Biochemist: The target is the AMP-binding enzyme C-terminal domain-containing protein from Actinomycetes bacterium.

Target sequence: MDRESDMILSGGVNIYPREIEDALLLHPEIVEVAVVGRPSREWGEEVVAYVVTNSSRPVEQLVAEAIGDVAPYKRPRQTFLVESLPRNSTGKLLKRELRDQAAATGTTPEVSA

Starting minibinder sequence: PPGSEGLSEEQISRMFSLIREIREALNPGNEEAMERALEELFEVVINSGLSIDQVARILKRRAEEFGIPIAQVNLAKLLLEEELRRR

Structure prediction before any mutation:
Amino acid sequence: MDRESDMILSGGVNIYPREIEDALLLHPEIVEVAVVGRPSREWGEEVVAYVVTNSSRPVEQLVAEAIGDVAPYKRPRQTFLVESLPRNSTGKLLKRELRDQAAATGTTPEVSA
Amino acid sequence: PPGSEGLSEEQISRMFSLIREIREALNPGNEEAMERALEELFEVVINSGLSIDQVARILKRRAEEFGIPIAQVNLAKLLLEEELRRR
Repeated sequence: MDRESDMILSGGVNIYPREIEDALLLHPEIVEVAVVGRPSREWGEEVVAYVVTNSSRPVEQLVAEAIGDVAPYKRPRQTFLVESLPRNSTGKLLKRELRDQAAATGTTPEVSA
Repeated sequence: PPGSEGLSEEQISRMFSLIREIREALNPGNEEAMERALEELFEVVINSGLSIDQVARILKRRAEEFGIPIAQVNLAKLLLEEELRRR
């Protein structure tokens, strides 16, 4: 129901986080995932993933193992290992909060002083 | 021989037309239509004698003129690079 407001427009293509989240959640060492877009000069938006694991392995390796059937242009440009995902009192994922975090991690403005 | 930037105007126009087709095919996710347009785009690029990087630079300079966002040229570049790796 909130999937269309959750859409990522990357390279002019509509990308739906659920497709990527569902693929990643098939991996037994991935516990939770949230996929959001962040601003990108190159792509308009780019895909990023926030991932909770029960593994000591690098999260990028787990994503690489799980993402093989997802088209390359839909794959996360960056993956963030996190301890938990933000949720409201009813357990609903707060993707706006993650989008704000992702936007802050994008290309750092280059002003040196 | 290529035009003023290494591509003729006909080649540039055809490449942008195919880039539009790729984007339209992917929204709503018609993979067969996308693959047909990509194969044709790849053929035009190969026949130009230029690298994918060279073509992308030329197209980015002309993208606004043809109403194509830079991000769509970058998408096409990614797809062409993947197609090249498969061959």

Structural biologist: Every effect I describe is judged from a predicted interface, so structures and outcomes alike are computed, not measured.

Biochemist: Is L26Y a mutation I'd regret ordering, binding-wise?

Structural biologist: Probably; predicted binding gets far worse. Leu26, in the binder's first helix, rests against the target's Val13 and Tyr73. With tyrosine there, the binder can't be placed reliably, so I have no new contacts to describe. The larger, more polar ring may not fit where leucine does. Leu26 stays.

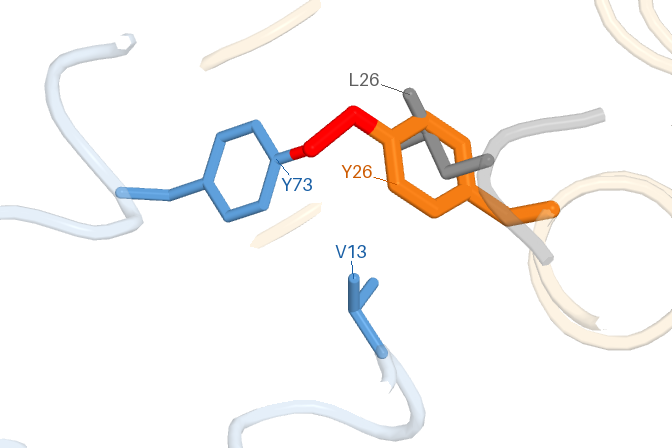
L26Y beside target Val13 and Tyr73, with the old side chain in gray, the new one in orange and target residues in blue. Each close-up shows one of several predicted models, with close polar atoms joined by dashes; a bond that most other predictions lack is treated as absent in the text.

Biochemist: I need a binder at least as good as the starting one. Does the L79M variant clear that bar?

Structural biologist: No, it is predicted to fall short. Leucine and methionine both touch target Tyr73 from this spot in the binder's fourth helix. Elsewhere, binder Arg23 trades its packing against target Gly12 for a hydrogen bond to that residue's backbone. Those contacts don't explain the decline. Leu79 is kept.

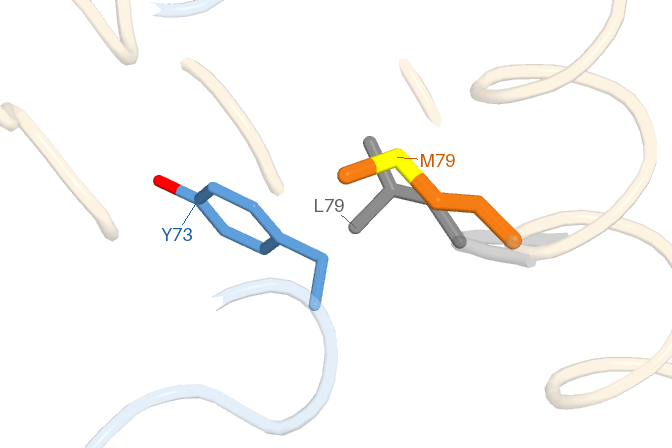
L79M with target Tyr73.

Biochemist: How would binding shift if the binder took on L78F?

Structural biologist: It is predicted to strengthen. Leu78, also in the fourth helix, lies against the target's Trp43, Pro72 and Tyr73, and phenylalanine keeps those partners. All are rings, so a flat aromatic face plausibly fits them better. The gain comes even though binder Arg23 stops packing against target Gly12, and binder Asn74 against target Trp43. This variant becomes the working design.

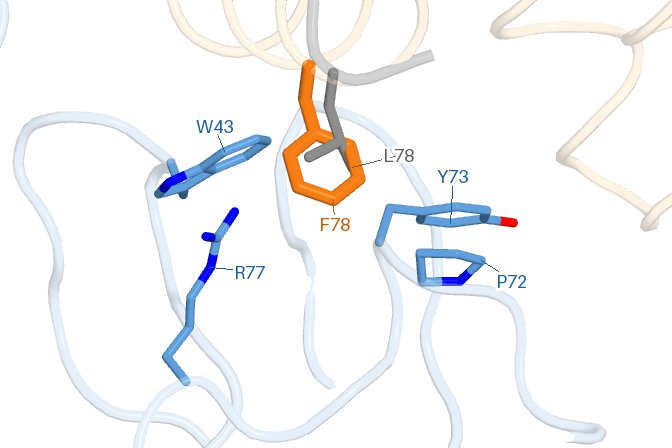
L78F among target Trp43, Pro72, Tyr73 and Arg77.

Biochemist: Suppose A71L and F78M were both present. Would this become a poorer binder?

Structural biologist: Yes, a far poorer one, by the prediction. In the working design, Ala71 of the fourth helix sits against target Gly11 and Trp43, while Phe78 meets the cluster of rings. The variant has no trustworthy arrangement on the target. Leucine may crowd a tight spot, or methionine may be a poor substitute for the aromatic face, but I can't separate the two. Neither is kept.

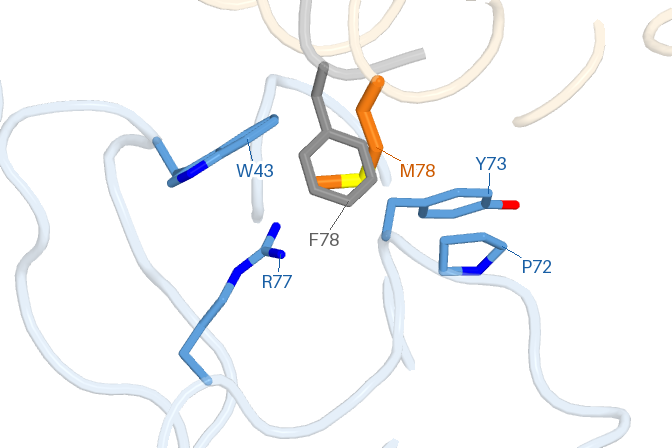
F78M with target Trp43, Pro72, Tyr73 and Arg77.

Biochemist: Tell me whether L75M together with R85A affects binding.

Structural biologist: It seems to: modelled binding improves. Both are in the binder's fourth helix. Leu75 touches target Gly11, Trp43 and Tyr73; the longer, more flexible methionine keeps these and also reaches Val13, although binder Ala71 loses touch with Gly11. Position 85 has no consistent target partner as arginine or alanine. Methionine's reach is a tempting explanation, but neither mutation is tested alone. Both join the working design.

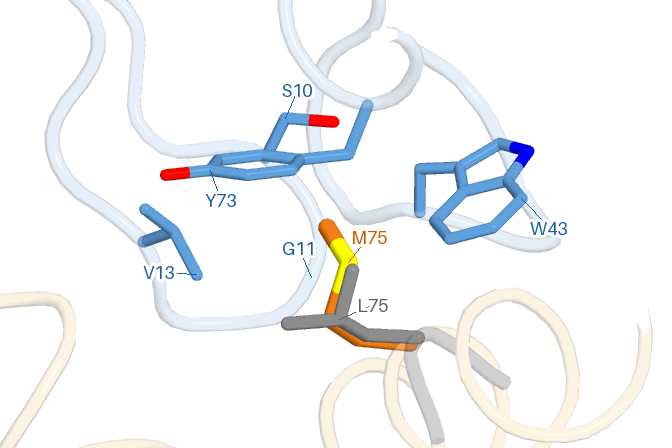
L75M with target Ser10, Gly11, Val13, Trp43 and Tyr73.

Biochemist: Would I regret ordering Q11E?

Structural biologist: Not really; predicted binding is about the same. Position 11, in the binder's first helix, makes no lasting contact with the target as glutamine or glutamate, so the added charge presumably has little to act on. The working design keeps Gln11.

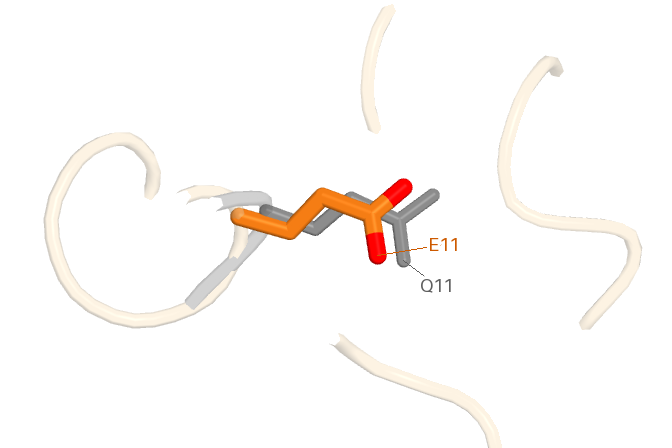
Q11E, with no target residue near enough to draw.

Biochemist: Is the R23I variant at least as good as the working design?

Structural biologist: Yes, and it is predicted to surpass it. Arg23, in the binder's first helix, hydrogen-bonds to the backbone of target Gly12. Isoleucine gives up that bond and nestles against the same glycine, while binder Ala71 regains its contact with target Gly11. Glycine leaves the loop's backbone exposed, and a compact nonpolar side chain may cover it better than a long, mobile, charged one. R23I is carried forward.

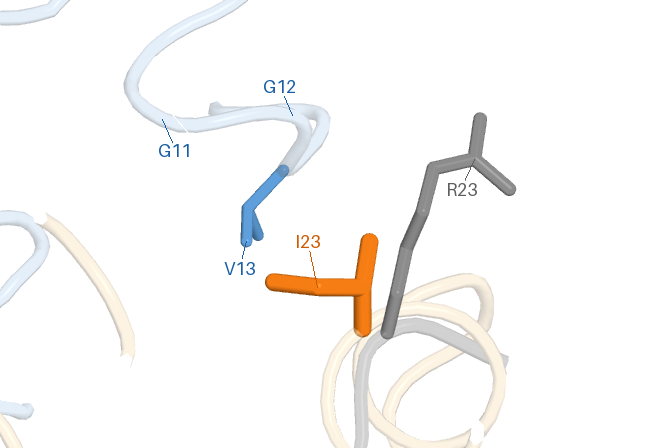
R23I beside target Gly11, Gly12 and Val13.

Biochemist: What shift should I expect from L26A plus N74D?

Structural biologist: A large weakening of predicted binding. Shortened to alanine, binder residue 26 still reaches target Val13 but loses Tyr73. Asn74, in the fourth helix, lies against target Glu42 and Trp43 and hydrogen-bonds to the Glu42 backbone; aspartate keeps only the packing with Glu42. It lacks asparagine's hydrogen-bond donor and puts a negative charge near a glutamate, so either mutation could be costly. New contacts from binder Met34 to target Tyr73 and from binder Phe78 to target Arg77 don't compensate. Both mutations are dropped.

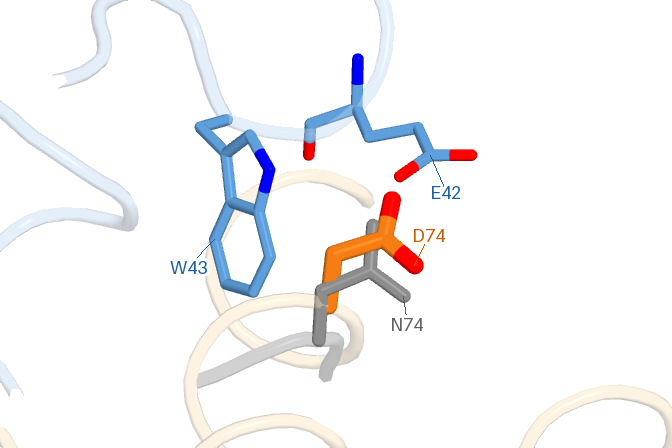
N74D with target Glu42 and Trp43.

Biochemist: Suppose the binder carried I23L and F78E. Would it be poorer?

Structural biologist: Yes, it is expected to bind much more poorly. Where Ile23 sits against target Gly12, leucine only grazes Gly11, Gly12 and Val13. Glutamate at binder position 78 keeps target Trp43 and forms a salt bridge with Arg77, but loses Pro72 and Tyr73. Binder Ala71 also parts from target Gly11. The salt bridge apparently can't pay for the packing lost across these sites. The working design is unchanged.

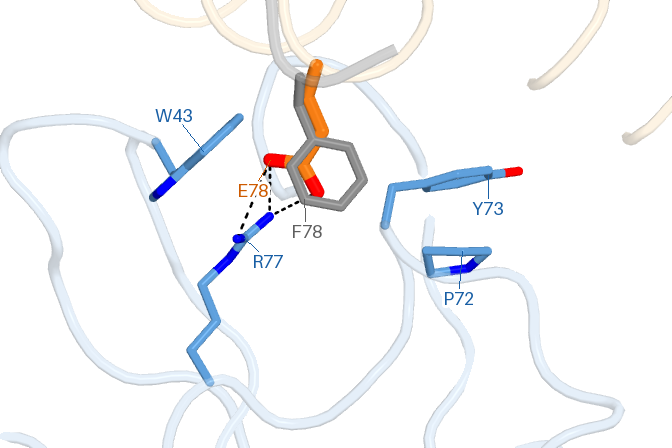
F78E with target Trp43, Pro72, Tyr73 and Arg77.

Biochemist: Does F78Y affect how the binder holds the target?

Structural biologist: It seems to: computed binding weakens. Tyrosine meets target Trp43, Pro72 and Tyr73 just as phenylalanine does, but binder Glu82, a turn along the helix, loses its contact with Pro72. The only chemical difference is a hydroxyl, which may be awkward to accommodate among these rings or may nudge the helix. Phe78 stays.

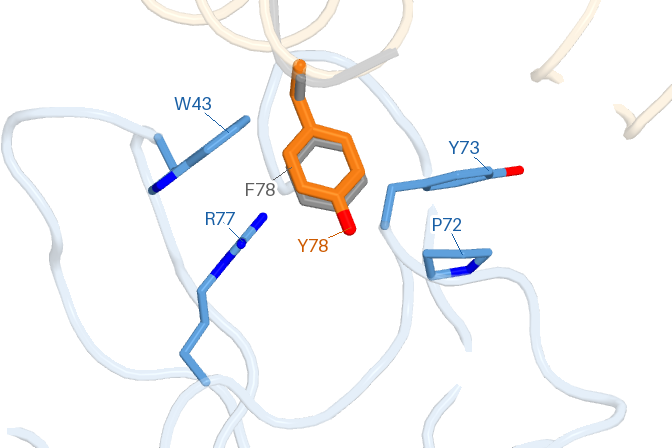
F78Y among target Trp43, Pro72, Tyr73 and Arg77.

Biochemist: Is I23V with Q72F an order I'd regret?

Structural biologist: Probably; binding is predicted to get worse. Valine at binder position 23 still touches target Gly12, with one carbon fewer than isoleucine. Gln72, in the fourth helix, only brushes target Gly11 and Gly12, whereas phenylalanine settles against Gly12. The contacts offer no clear reason for the loss, and either mutation could be responsible. Neither is adopted.

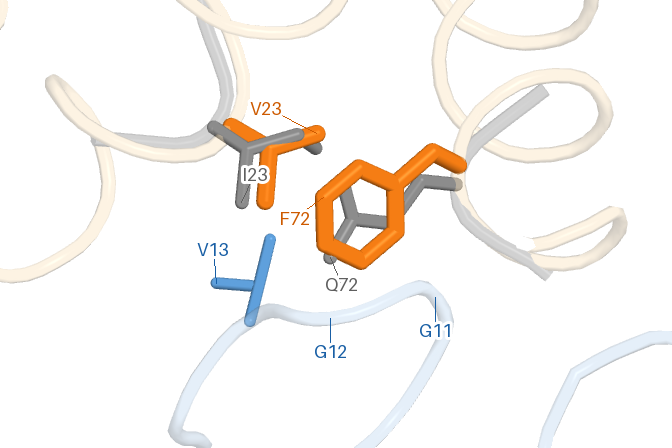
I23V and Q72F beside target Gly11, Gly12 and Val13.

Biochemist: With the working design as the bar, does a variant with E24A and A71S clear it?

Structural biologist: Yes, it roughly matches it in the prediction. Position 24, in the binder's first helix, has no regular target contact before or after. Serine at binder position 71 keeps alanine's contact with target Trp43 but loses Gly11. Meanwhile, binder Glu31 gains a hydrogen bond to target Tyr73, and binder Gln72 closes in on target Gly12. These small changes may offset one another. With no clear gain, the working design stays as it is.

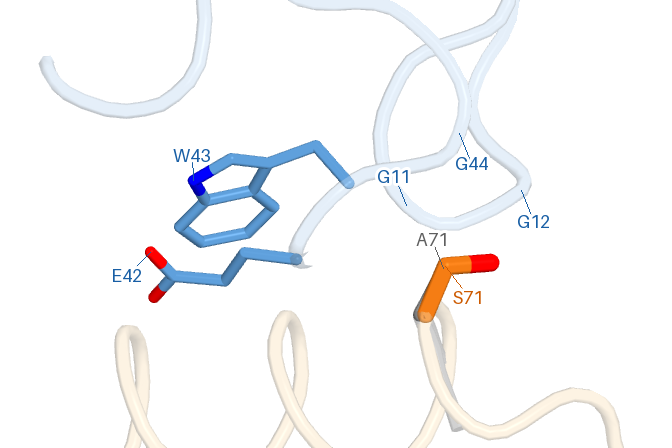
A71S with target Gly11, Gly12, Glu42, Trp43 and Gly44.

Biochemist: How would binding move if the binder took on I23T and L26I?

Structural biologist: It would be expected to weaken sharply. Threonine, smaller and more polar than isoleucine, hardly reaches target Gly12. Isoleucine at binder position 26 keeps leucine's partners, target Val13 and Tyr73, but the neighbouring binder Asn27 no longer lies against Val13. Thinner cover over the glycine, or altered branching at 26, could loosen the fit along this loop. Both mutations are left behind.

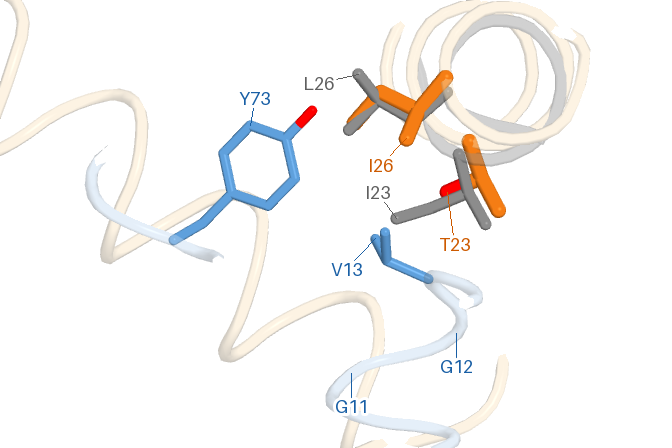
L26I and I23T with target Gly11, Gly12, Val13 and Tyr73.

Biochemist: Suppose Q72E were present. Would binding suffer?

Structural biologist: No, it is predicted to be about as good as before. Glutamate rests against target Gly12, where the binder's glutamine only skims Gly11 and Gly12. This looks like the rim of the interface, where a closer contact need not add anything. Gln72 remains.

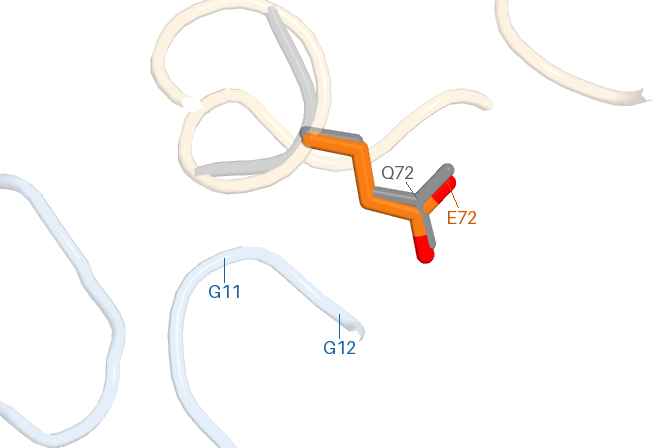
Q72E beside target Gly11 and Gly12.

Biochemist: Tell me whether S4A with L84K makes a difference.

Structural biologist: It doesn't appear to in the prediction. Binder position 4 is in a loop and position 84 in the fourth helix, and neither engages the target consistently with its old or new side chain, which probably explains the indifference. Neither mutation is taken up.

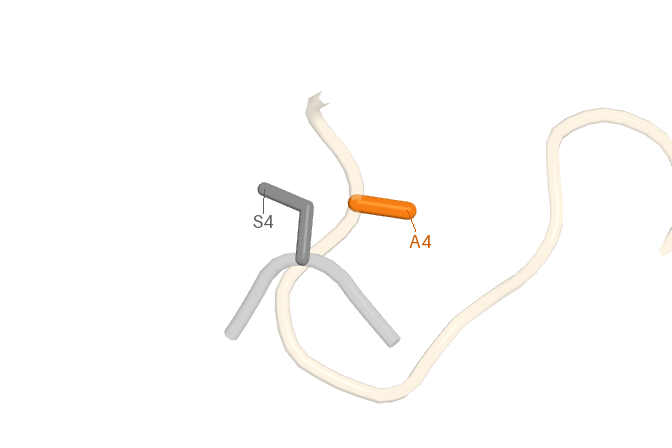
S4A, with no target residue close enough to show.

Biochemist: Would I regret ordering E24A by itself?

Structural biologist: Not really; modelled binding is essentially unchanged. Neither glutamate nor alanine at binder position 24 holds a contact with the target. Since the earlier pairing with A71S is also neutral, this suggests that serine is tolerated at 71 in its own right. Glu24 stays.

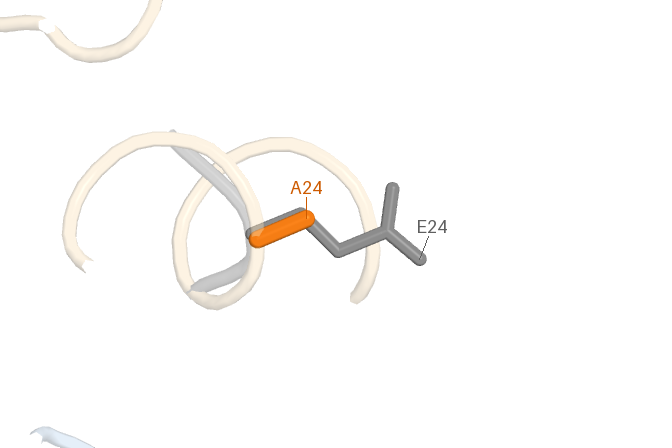
E24A, with no target residue near enough to draw.

Biochemist: Which design comes out best overall?

Structural biologist: The working design with R23I, L75M, L78F and R85A. It is predicted to bind far better than the starting design, and its interface is modelled with confidence.

Final sequence: PPGSEGLSEEQISRMFSLIREIIEALNPGNEEAMERALEELFEVVINSGLSIDQVARILKRRAEEFGIPIAQVNMAKFLLEEELARR

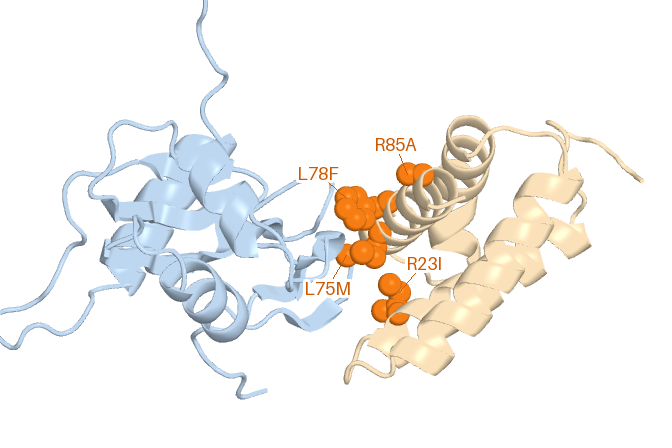
The whole final complex, with the target in pale blue, the binder in pale orange and side chains that differ from the start as orange spheres.

Biochemist: So what does this target want from a binder?

Structural biologist: The predictions favor close, mostly nonpolar packing over two neighbouring patches. Along the target loop from Gly11 to Asn14, they favor binder Ile23 over Gly12, and Leu26 spanning target Val13 and Tyr73. At the target's Trp43, Pro72 and Tyr73, they favor phenylalanine at binder position 78 over leucine or tyrosine, with binder Glu82 flanking the proline. The binder's flexible Met75 touches both patches, though its gain is seen only alongside R85A, and a small alanine or serine suits position 71.

Two binder asparagines supply hydrogen bonds to the target's backbone: Asn27, which is never varied, to Gly12 and Asn14, and Asn74 to Glu42.

The predictions disfavor tyrosine at binder position 26 and methionine at 79. From paired mutations only, they also caution against leucine, valine or threonine at 23, alanine or isoleucine at 26, leucine at 71, phenylalanine at 72, aspartate at 74, and methionine or glutamate at 78, even when that glutamate offers a salt bridge.